Side-chain choices for a minibinder against leucine-responsive regulatory protein

An arginine projects from a helix of the target, bacterial leucine-responsive regulatory protein, offering both a positive charge and a long stem to lean against. Beside this helix runs an exposed beta strand.

Target sequence: MRLLEDAGYIDRYVALLNAARIGLGFTVFVRVWLRGQDEDTTNHFIDSIKSLPEVLECHLMAGDCDFLLRVAVADLDAYRQFQIQHLNRIAGVQNTKTEIPMQRIKQTTQLPL

Starting binder, 94 residues: DPKGLYITATLADGTEADVYLLTEEWNKDKKILTFTVYIEDESGNYTTVTVTFKGVDYDEFYRGVLTATVDVKDNAGNEHTVTLTFDFDADYDR

In silico complex, binder last:
Amino acid sequence: MRLLEDAGYIDRYVALLNAARIGLGFTVFVRVWLRGQDEDTTNHFIDSIKSLPEVLECHLMAGDCDFLLRVAVADLDAYRQFQIQHLNRIAGVQNTKTEIPMQRIKQTTQLPL
Amino acid sequence: DPKGLYITATLADGTEADVYLLTEEWNKDKKILTFTVYIEDESGNYTTVTVTFKGVDYDEFYRGVLTATVDVKDNAGNEHTVTLTFDFDADYDR
Repeated sequence: MRLLEDAGYIDRYVALLNAARIGLGFTVFVRVWLRGQDEDTTNHFIDSIKSLPEVLECHLMAGDCDFLLRVAVADLDAYRQFQIQHLNRIAGVQNTKTEIPMQRIKQTTQLPL
Repeated sequence: DPKGLYITATLADGTEADVYLLTEEWNKDKKILTFTVYIEDESGNYTTVTVTFKGVDYDEFYRGVLTATVDVKDNAGNEHTVTLTFDFDADYDR
């Protein structure tokens, strides 16, 4: 372990939690379109998203939408609260599309070594 | 303070089908709210339905109820009339 840490192959240590048992078993994906592509609008959105613990992933997309989010909450009601109180209040957001998976087939942090 | 979103799908005979929200798309500038839902009856026959609501300011309307009645065809070819309700101010223990 120490040799891998010194070489920089190990980024950090985290516990892998059972999301359902801690009340975070509801996952949604959100596509976001911003009104403008200027640096100030984009950076404001990025900074806002970084402050939201419910957002587990945020990717800048090259395709149709500007950003793709993965959000973890307790249930649809909790997602509604998150959407109304936080996501929809970020200045510059023009359009959002929430996609709710019917089933999680596979999700892993294990790399294919 | 906003509550949860509760969705029902009611068949013409008054029975309720299982309904699952697949997507919600909100265009803030156009005030267009679009839902896609998966509906499954007691026999396991299913369909996917898209409904669109116009003139909706989502932040102000989330306390109300949106209702749409649609004609659909399931995976077995059976035709149904389904009434969908989207209740944004539901206060249920679920």

The binder's second strand pairs with the target strand, forming backbone hydrogen bonds along the stretch from target Gln94 to Ile100, while binder loops meet the helix. Every structure and outcome described here is computed rather than measured.

Each mutant is made from the best design so far, called the working design, and compared with it. Residues belong to the binder unless marked as the target's.

Mutant 1. Which way does predicted affinity move with Leu21 to Ala and Asn27 to Gln? Prediction: It stays about level, and the starting binder remains the working design. On the pairing strand, Leu21 rests against target Leu76 and Ile100, whereas alanine only grazes the latter. Gln27 lies against target Asn95 in place of a backbone hydrogen bond. Tyr58 gains contact with target Asn88, which may offset some of the loss.

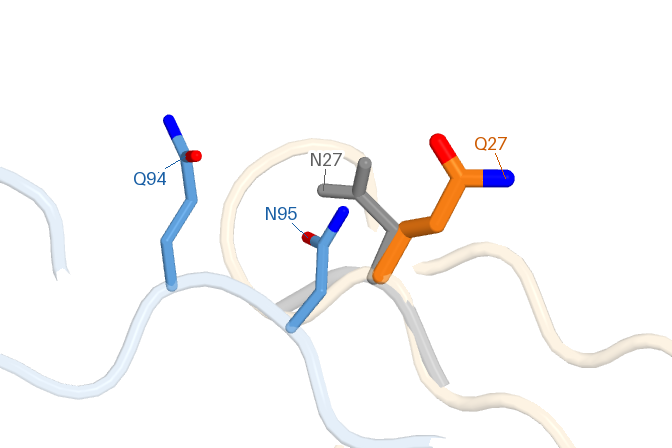
Asn27 to Gln is shown with target Gln94 and Asn95, with the old side chain gray, the new one orange and target residues blue. Only one of the repeated predictions is pictured each time, with dashes for its possible hydrogen bonds; the text goes by what most predictions agree on, which may be fewer bonds.

Mutant 2. Is Trp26 to Gln with Tyr38 to Arg expected to be affinity-enhancing, affinity-reducing or affinity-neutral? Prediction: Affinity-enhancing, and both edits enter the working design. Gln26 preserves the backbone pairing with target Thr96 and adds a hydrogen bond to target Asn88. On the third strand, Arg38 lies against target Met102 as tyrosine did. An amide plausibly suits the polar surroundings of position 26 better than a bulky ring, but either edit could be responsible.

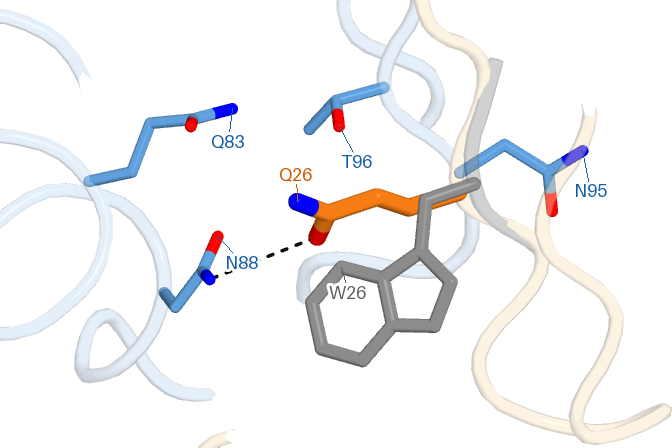
Trp26 to Gln is shown with target Gln83, Asn88, Asn95 and Thr96.

Mutant 3. I need a binder predicted to be at least as good as the working design. Does Gln26 to Ala with Asn27 to Thr clear that bar? Prediction: No, it falls short. Alanine keeps the backbone pairing but loses the hydrogen bond to target Asn88, and Glu24 loses its bond to target Gln83. Thr27 gains hydrogen bonding to target Asn95, apparently too little to compensate.

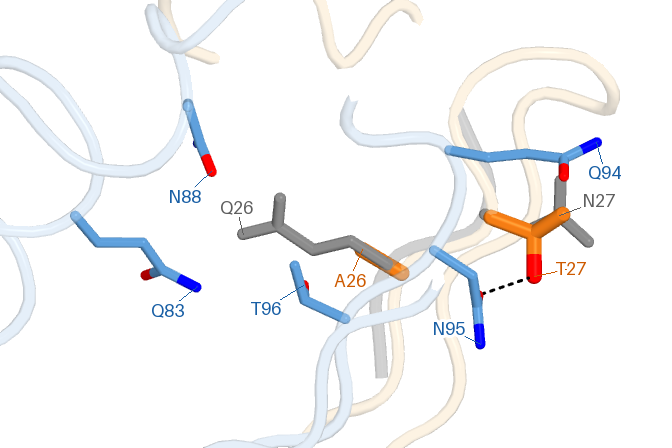
Gln26 to Ala and Asn27 to Thr are shown with target Gln83, Asn88 and Gln94 through Thr96.

Mutant 4. In which direction does Tyr62 to Glu move the modelled affinity? Prediction: Hardly anywhere, so the edit is not kept. In its loop, Tyr62 makes a backbone hydrogen bond to target Arg80, the helix arginine, which glutamate only brushes. Placing an acid near an arginine does not guarantee a salt bridge.

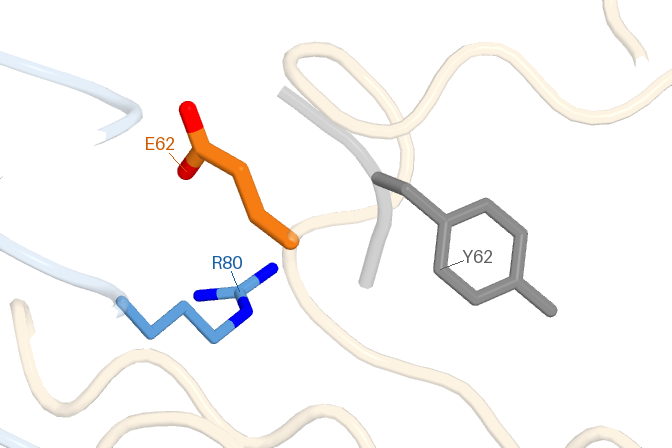
Tyr62 to Glu is shown with target Arg80.

Mutant 5. Do Glu25 to Gln and Phe88 to Asp together enhance, reduce or preserve computed affinity? Prediction: They reduce it. Strand position 25 touches target Lys97 either way, though glutamine gives up a complementary charge. Loop position 88 trades aromatic packing against target Arg80 for a salt bridge. The ring may be worth more than an ion pair here, but the edits are not tested separately.

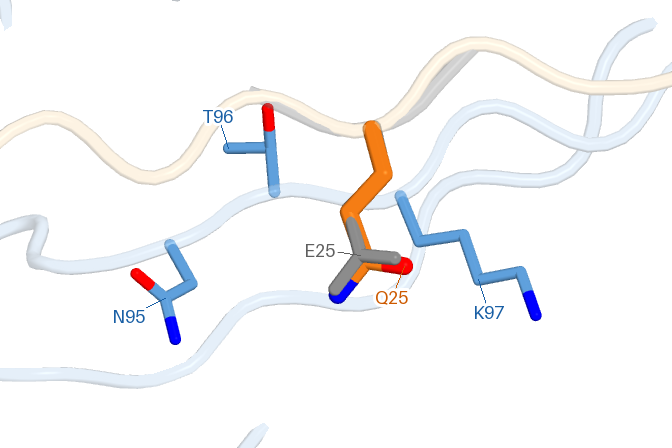
Glu25 to Gln is shown with target Asn95, Thr96 and Lys97.

Mutant 6. Does the Glu24 to Asp mutant at least match the working design? Prediction: No, it falls short. Glu24 reaches from the pairing strand to hydrogen-bond with target Gln83 on the helix. Aspartate, one carbon shorter, instead bonds to target Thr98 and forms a salt bridge with target Arg80. Since the charge is unchanged, glutamate's length probably gives the better fit.

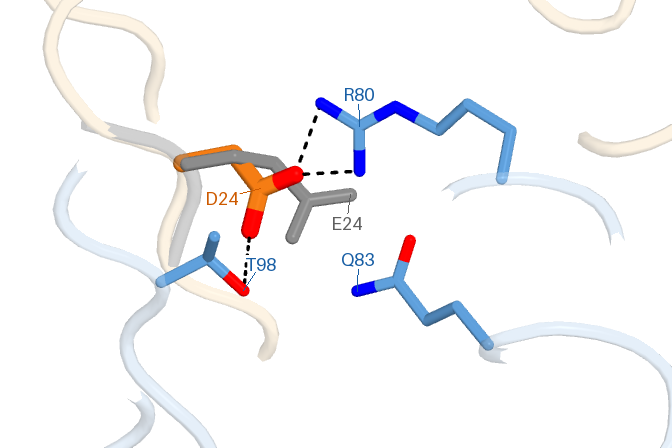
Glu24 to Asp is shown with target Arg80, Gln83 and Thr98.

Mutant 7. Where does predicted affinity go with Tyr58 to Phe? Prediction: It stays roughly put, and tyrosine is retained. Neither ring makes lasting contact with the target from this loop in the current design, so removing the hydroxyl probably changes little at the interface.

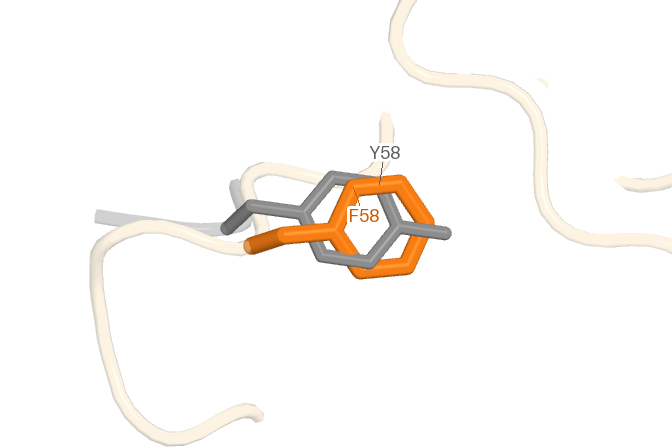
Tyr58 to Phe is shown, with no target residue near enough to draw.

Mutant 8. Is Phe61 to Asp modelled as affinity-enhancing, affinity-reducing or affinity-neutral? Prediction: Affinity-enhancing, and Asp61 joins the working design. Phenylalanine in this loop simply leans on target Ile84. Aspartate keeps that contact and adds a salt bridge to target Arg89 and a backbone hydrogen bond to target Arg80. Elsewhere, Gln26 gains a hydrogen bond to target Thr96, and Tyr92 bonds to the backbone of target Asp77. A small acid appears well matched to this arginine-bearing surface.

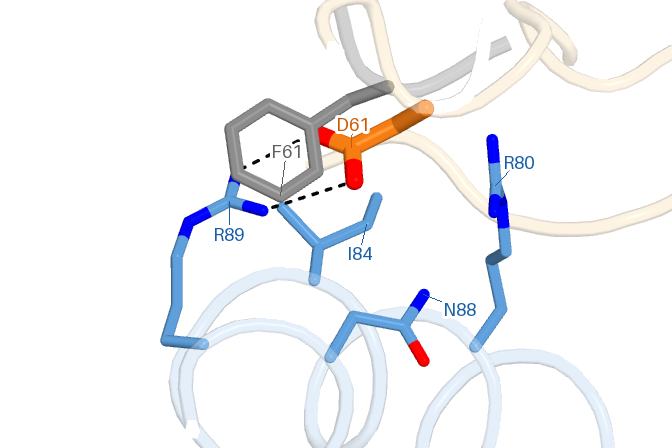
Phe61 to Asp is shown with target Arg80, Ile84, Asn88 and Arg89.

Mutant 9. With the working design as the bar, does Asp61 to Leu clear it? Prediction: No, it comes in below. Leucine might seem a natural partner for target Ile84, yet it settles against no target residue. The salt bridge to target Arg89 and the backbone bond to target Arg80 disappear, suggesting that polar interactions hold this loop in place.

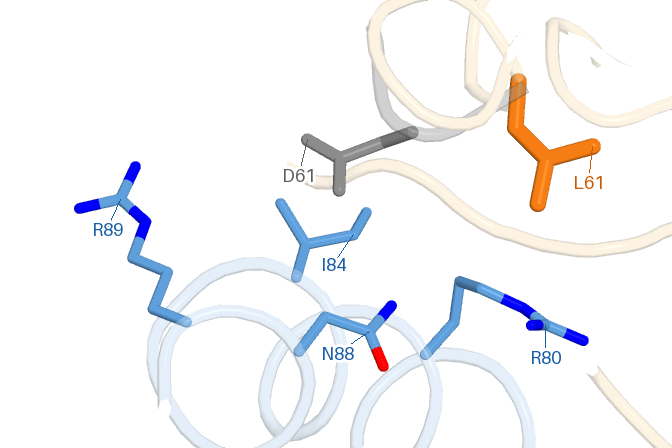
Asp61 to Leu is shown with target Arg80, Ile84, Asn88 and Arg89.

Mutant 10. Which way do Pro2 to Ser and Lys28 to Ser move the computed affinity? Prediction: Sharply downward. Ser2 loses proline's contact with target Gln81. Just past the pairing strand, Ser28 gives up lysine's hydrogen bond to the backbone of target Asn88, bonding instead to target Arg35 and the backbone of target Val93 and Gln94. Lysine's reach, proline's rigidity or both may matter more than these new bonds.

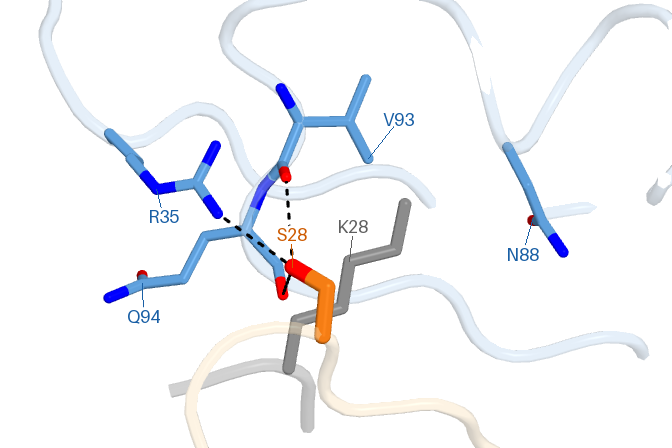
Lys28 to Ser is shown with target Arg35, Asn88, Val93 and Gln94.

Mutant 11. Should Lys3 to Met with Glu24 to Lys be classed as enhancing, reducing or neutral for predicted affinity? Prediction: Strongly reducing. Loop position 3 exchanges a backbone hydrogen bond to target Gln81 for packing against target Arg80 and Ile84. Lys24 still bonds to target Gln83 and Thr98, so its contacts do not explain the drop. Reversing the charge near target Arg80 is a plausible cost, though Met3 may contribute.

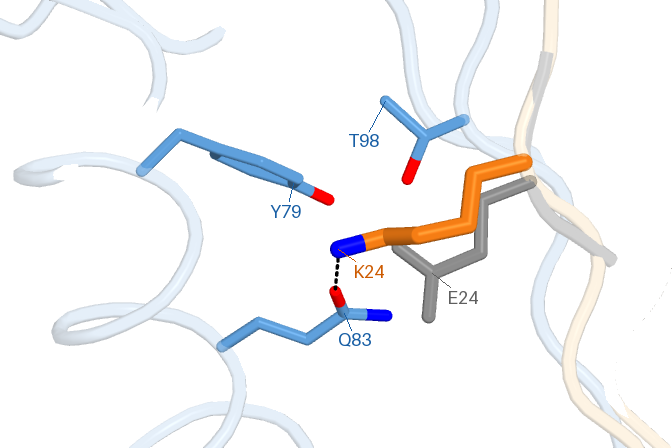
Glu24 to Lys is shown with target Tyr79, Gln83 and Thr98.

Mutant 12. Is a mutant carrying Glu24 to Asp and Gln26 to Tyr at least as good as the working design? Prediction: No, it falls far short. Asp24 does reach target Gln83 this time, but Tyr26 loses the side-chain hydrogen bonds to target Asn88 and Thr96. Asp24 is already unfavorable alone, and replacing the amide with a ring probably adds to the cost.

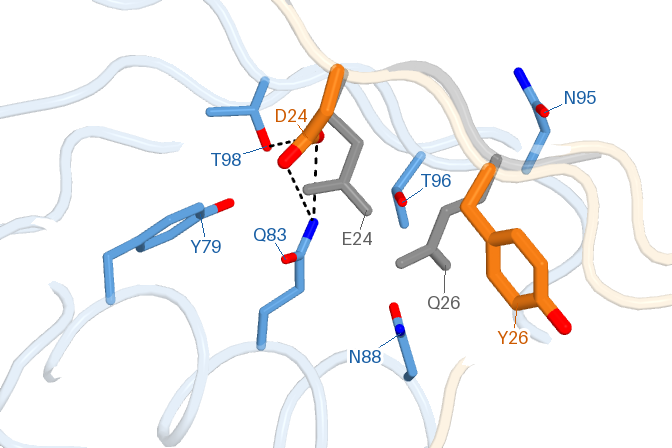
Glu24 to Asp and Gln26 to Tyr are shown with target Tyr79, Gln83, Asn88, Asn95, Thr96 and Thr98.

Mutant 13. In which direction does expected affinity move with Thr23 to Phe and Asn27 to Ser? Prediction: Steeply downward. In the working design, Thr23 sits against target Lys97 and Glu99, and Asn27 against target Asn95. The mutant cannot be placed reliably on the target, so its contacts are unknown. A large ring may fit poorly where compact, strand-favoring threonine sits, but that is conjecture.

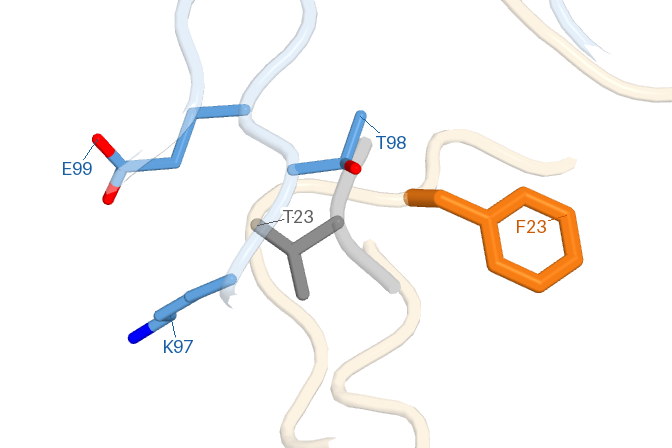
Thr23 to Phe is overlaid on the working design's pose, with target Lys97, Thr98 and Glu99.

Mutant 14. Does Phe88 to Trp enhance, reduce or preserve modelled affinity? Prediction: It reduces it. Either ring rests on target Arg80, but with tryptophan Leu5 loses contact with that arginine. Hydrogen bonds from Lys3 to target Gln81 and from Gln26 to target Asn88 also go. The larger ring may nudge the surrounding interface out of position.

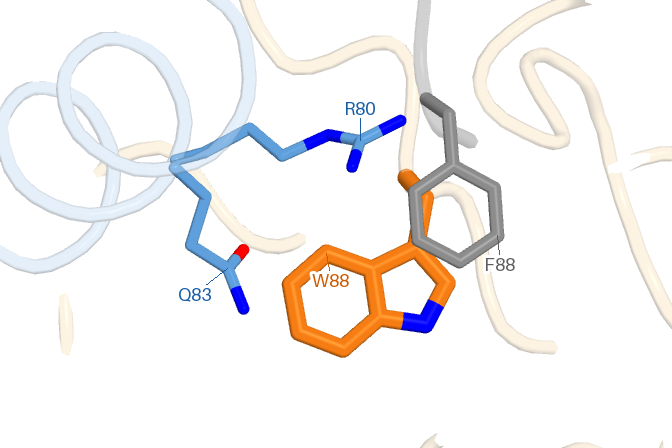
Phe88 to Trp is shown with target Arg80 and Gln83.

Mutant 15. Does Asp61 to Gln meet the standard set by the working design? Prediction: No, it falls short. Glutamine retains the contacts with target Arg80 and Ile84 and even hydrogen-bonds to the latter's backbone. However, the salt bridge to target Arg89 is gone, as are Gln26's side-chain bonds. Together with the leucine and phenylalanine results, this suggests that negative charge matters at position 61.

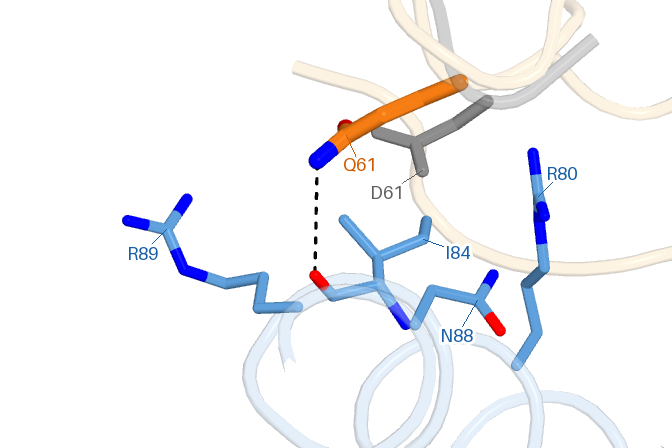
Asp61 to Gln is shown with target Arg80, Ile84, Asn88 and Arg89.

Mutant 16. Where do Lys3 to Ser and Gln26 to Leu take the predicted affinity? Prediction: Far downward. Ser3 loses the backbone bond to target Gln81 and only skims target Asp77. Leu26 maintains strand pairing and is close to glutamine in size, but its side chain cannot hydrogen-bond to target Asn88 or Thr96. Asp61 also slips from target Arg80 and Ile84. Lost polarity at position 26 is a plausible cause, though not an isolated one.

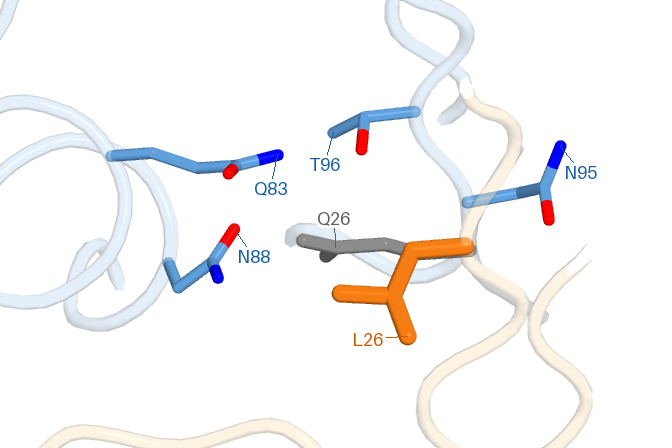
Gln26 to Leu is shown with target Gln83, Asn88, Asn95 and Thr96.

Mutant 17. Is Leu21 to His with Arg38 to Tyr computed to be affinity-enhancing, affinity-reducing or affinity-neutral? Prediction: Strongly affinity-reducing. No dependable bound arrangement emerges, so new contacts cannot explain the result. Tyrosine at position 38 is accommodated against target Met102 in the starting binder. Suspicion therefore leans toward His21, a polar ring replacing leucine beside the hydrophobic target residues Leu76 and Ile100.

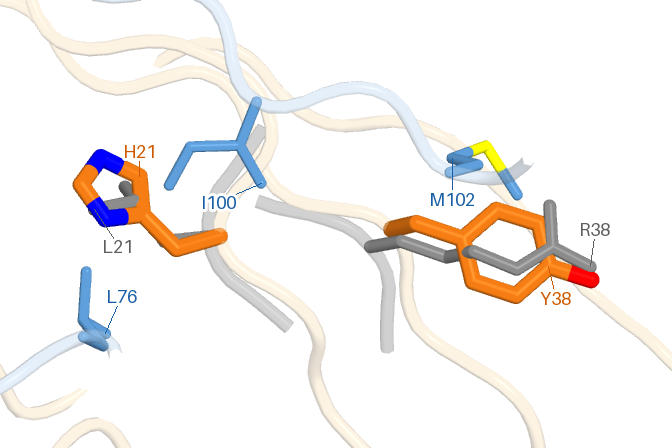
Leu21 to His and Arg38 to Tyr are shown with target Leu76, Ile100 and Met102.

Mutant 18. Does Glu24 to Ser give a binder at least as good as the working design? Prediction: No, it misses by a wide margin. Serine preserves the backbone pairing with target Thr98 but loses the hydrogen bond to target Gln83, and Asp61 loses its backbone bond to target Arg80. Serine lacks both glutamate's reach and its charge, which may explain why it costs more than aspartate alone.

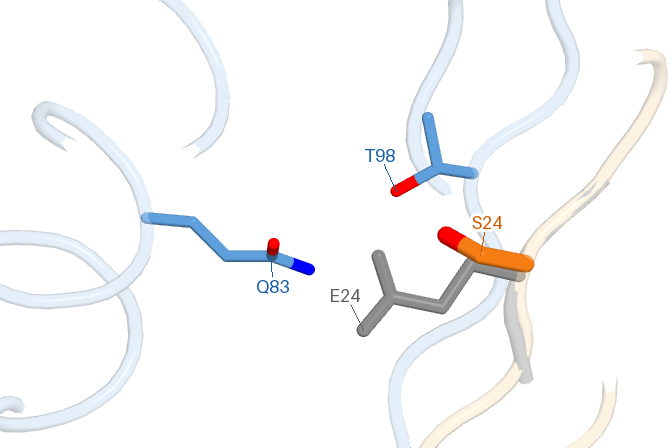
Glu24 to Ser is shown with target Gln83 and Thr98.

The best design overall is mutant 8, which carries Trp26 to Gln, Tyr38 to Arg and Phe61 to Asp. Its interface is modelled with confidence, and it is predicted to bind far better than the starting binder.

Final sequence: DPKGLYITATLADGTEADVYLLTEEQNKDKKILTFTVRIEDESGNYTTVTVTFKGVDYDEDYRGVLTATVDVKDNAGNEHTVTLTFDFDADYDR

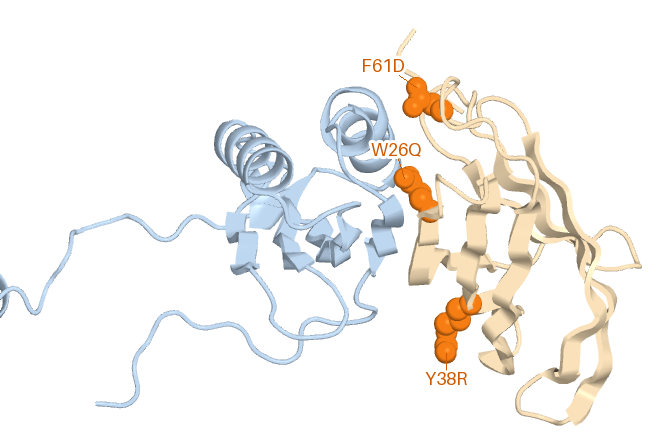
The whole final complex is shown with the target pale blue, the binder pale orange and side chains that differ from the start as orange spheres.

Against this target, the predictions favor a binder strand that pairs with the target's exposed strand while long polar side chains reach toward its helix. Glutamate is preferred at position 24, facing target Gln83. Glutamine at 26 and lysine at 28, both reaching target Asn88, also appear favored, though that evidence comes from paired edits. In the loops, the predictions favor aspartate at 61 for target Arg89 and phenylalanine at 88 against target Arg80. Leucine at 21 and threonine at 23 are reasonable to keep, while positions 58 and 62 tolerate the edits tried.

The predictions disfavor a shorter side chain at 24, a neutral one at 61 and a larger ring at 88. Less directly, they argue against a positive charge at 24, loss of the amide at 26 and rings at 21 or 23. They also warn against giving up a well-fitted contact merely to gain a salt bridge or hydrogen bond.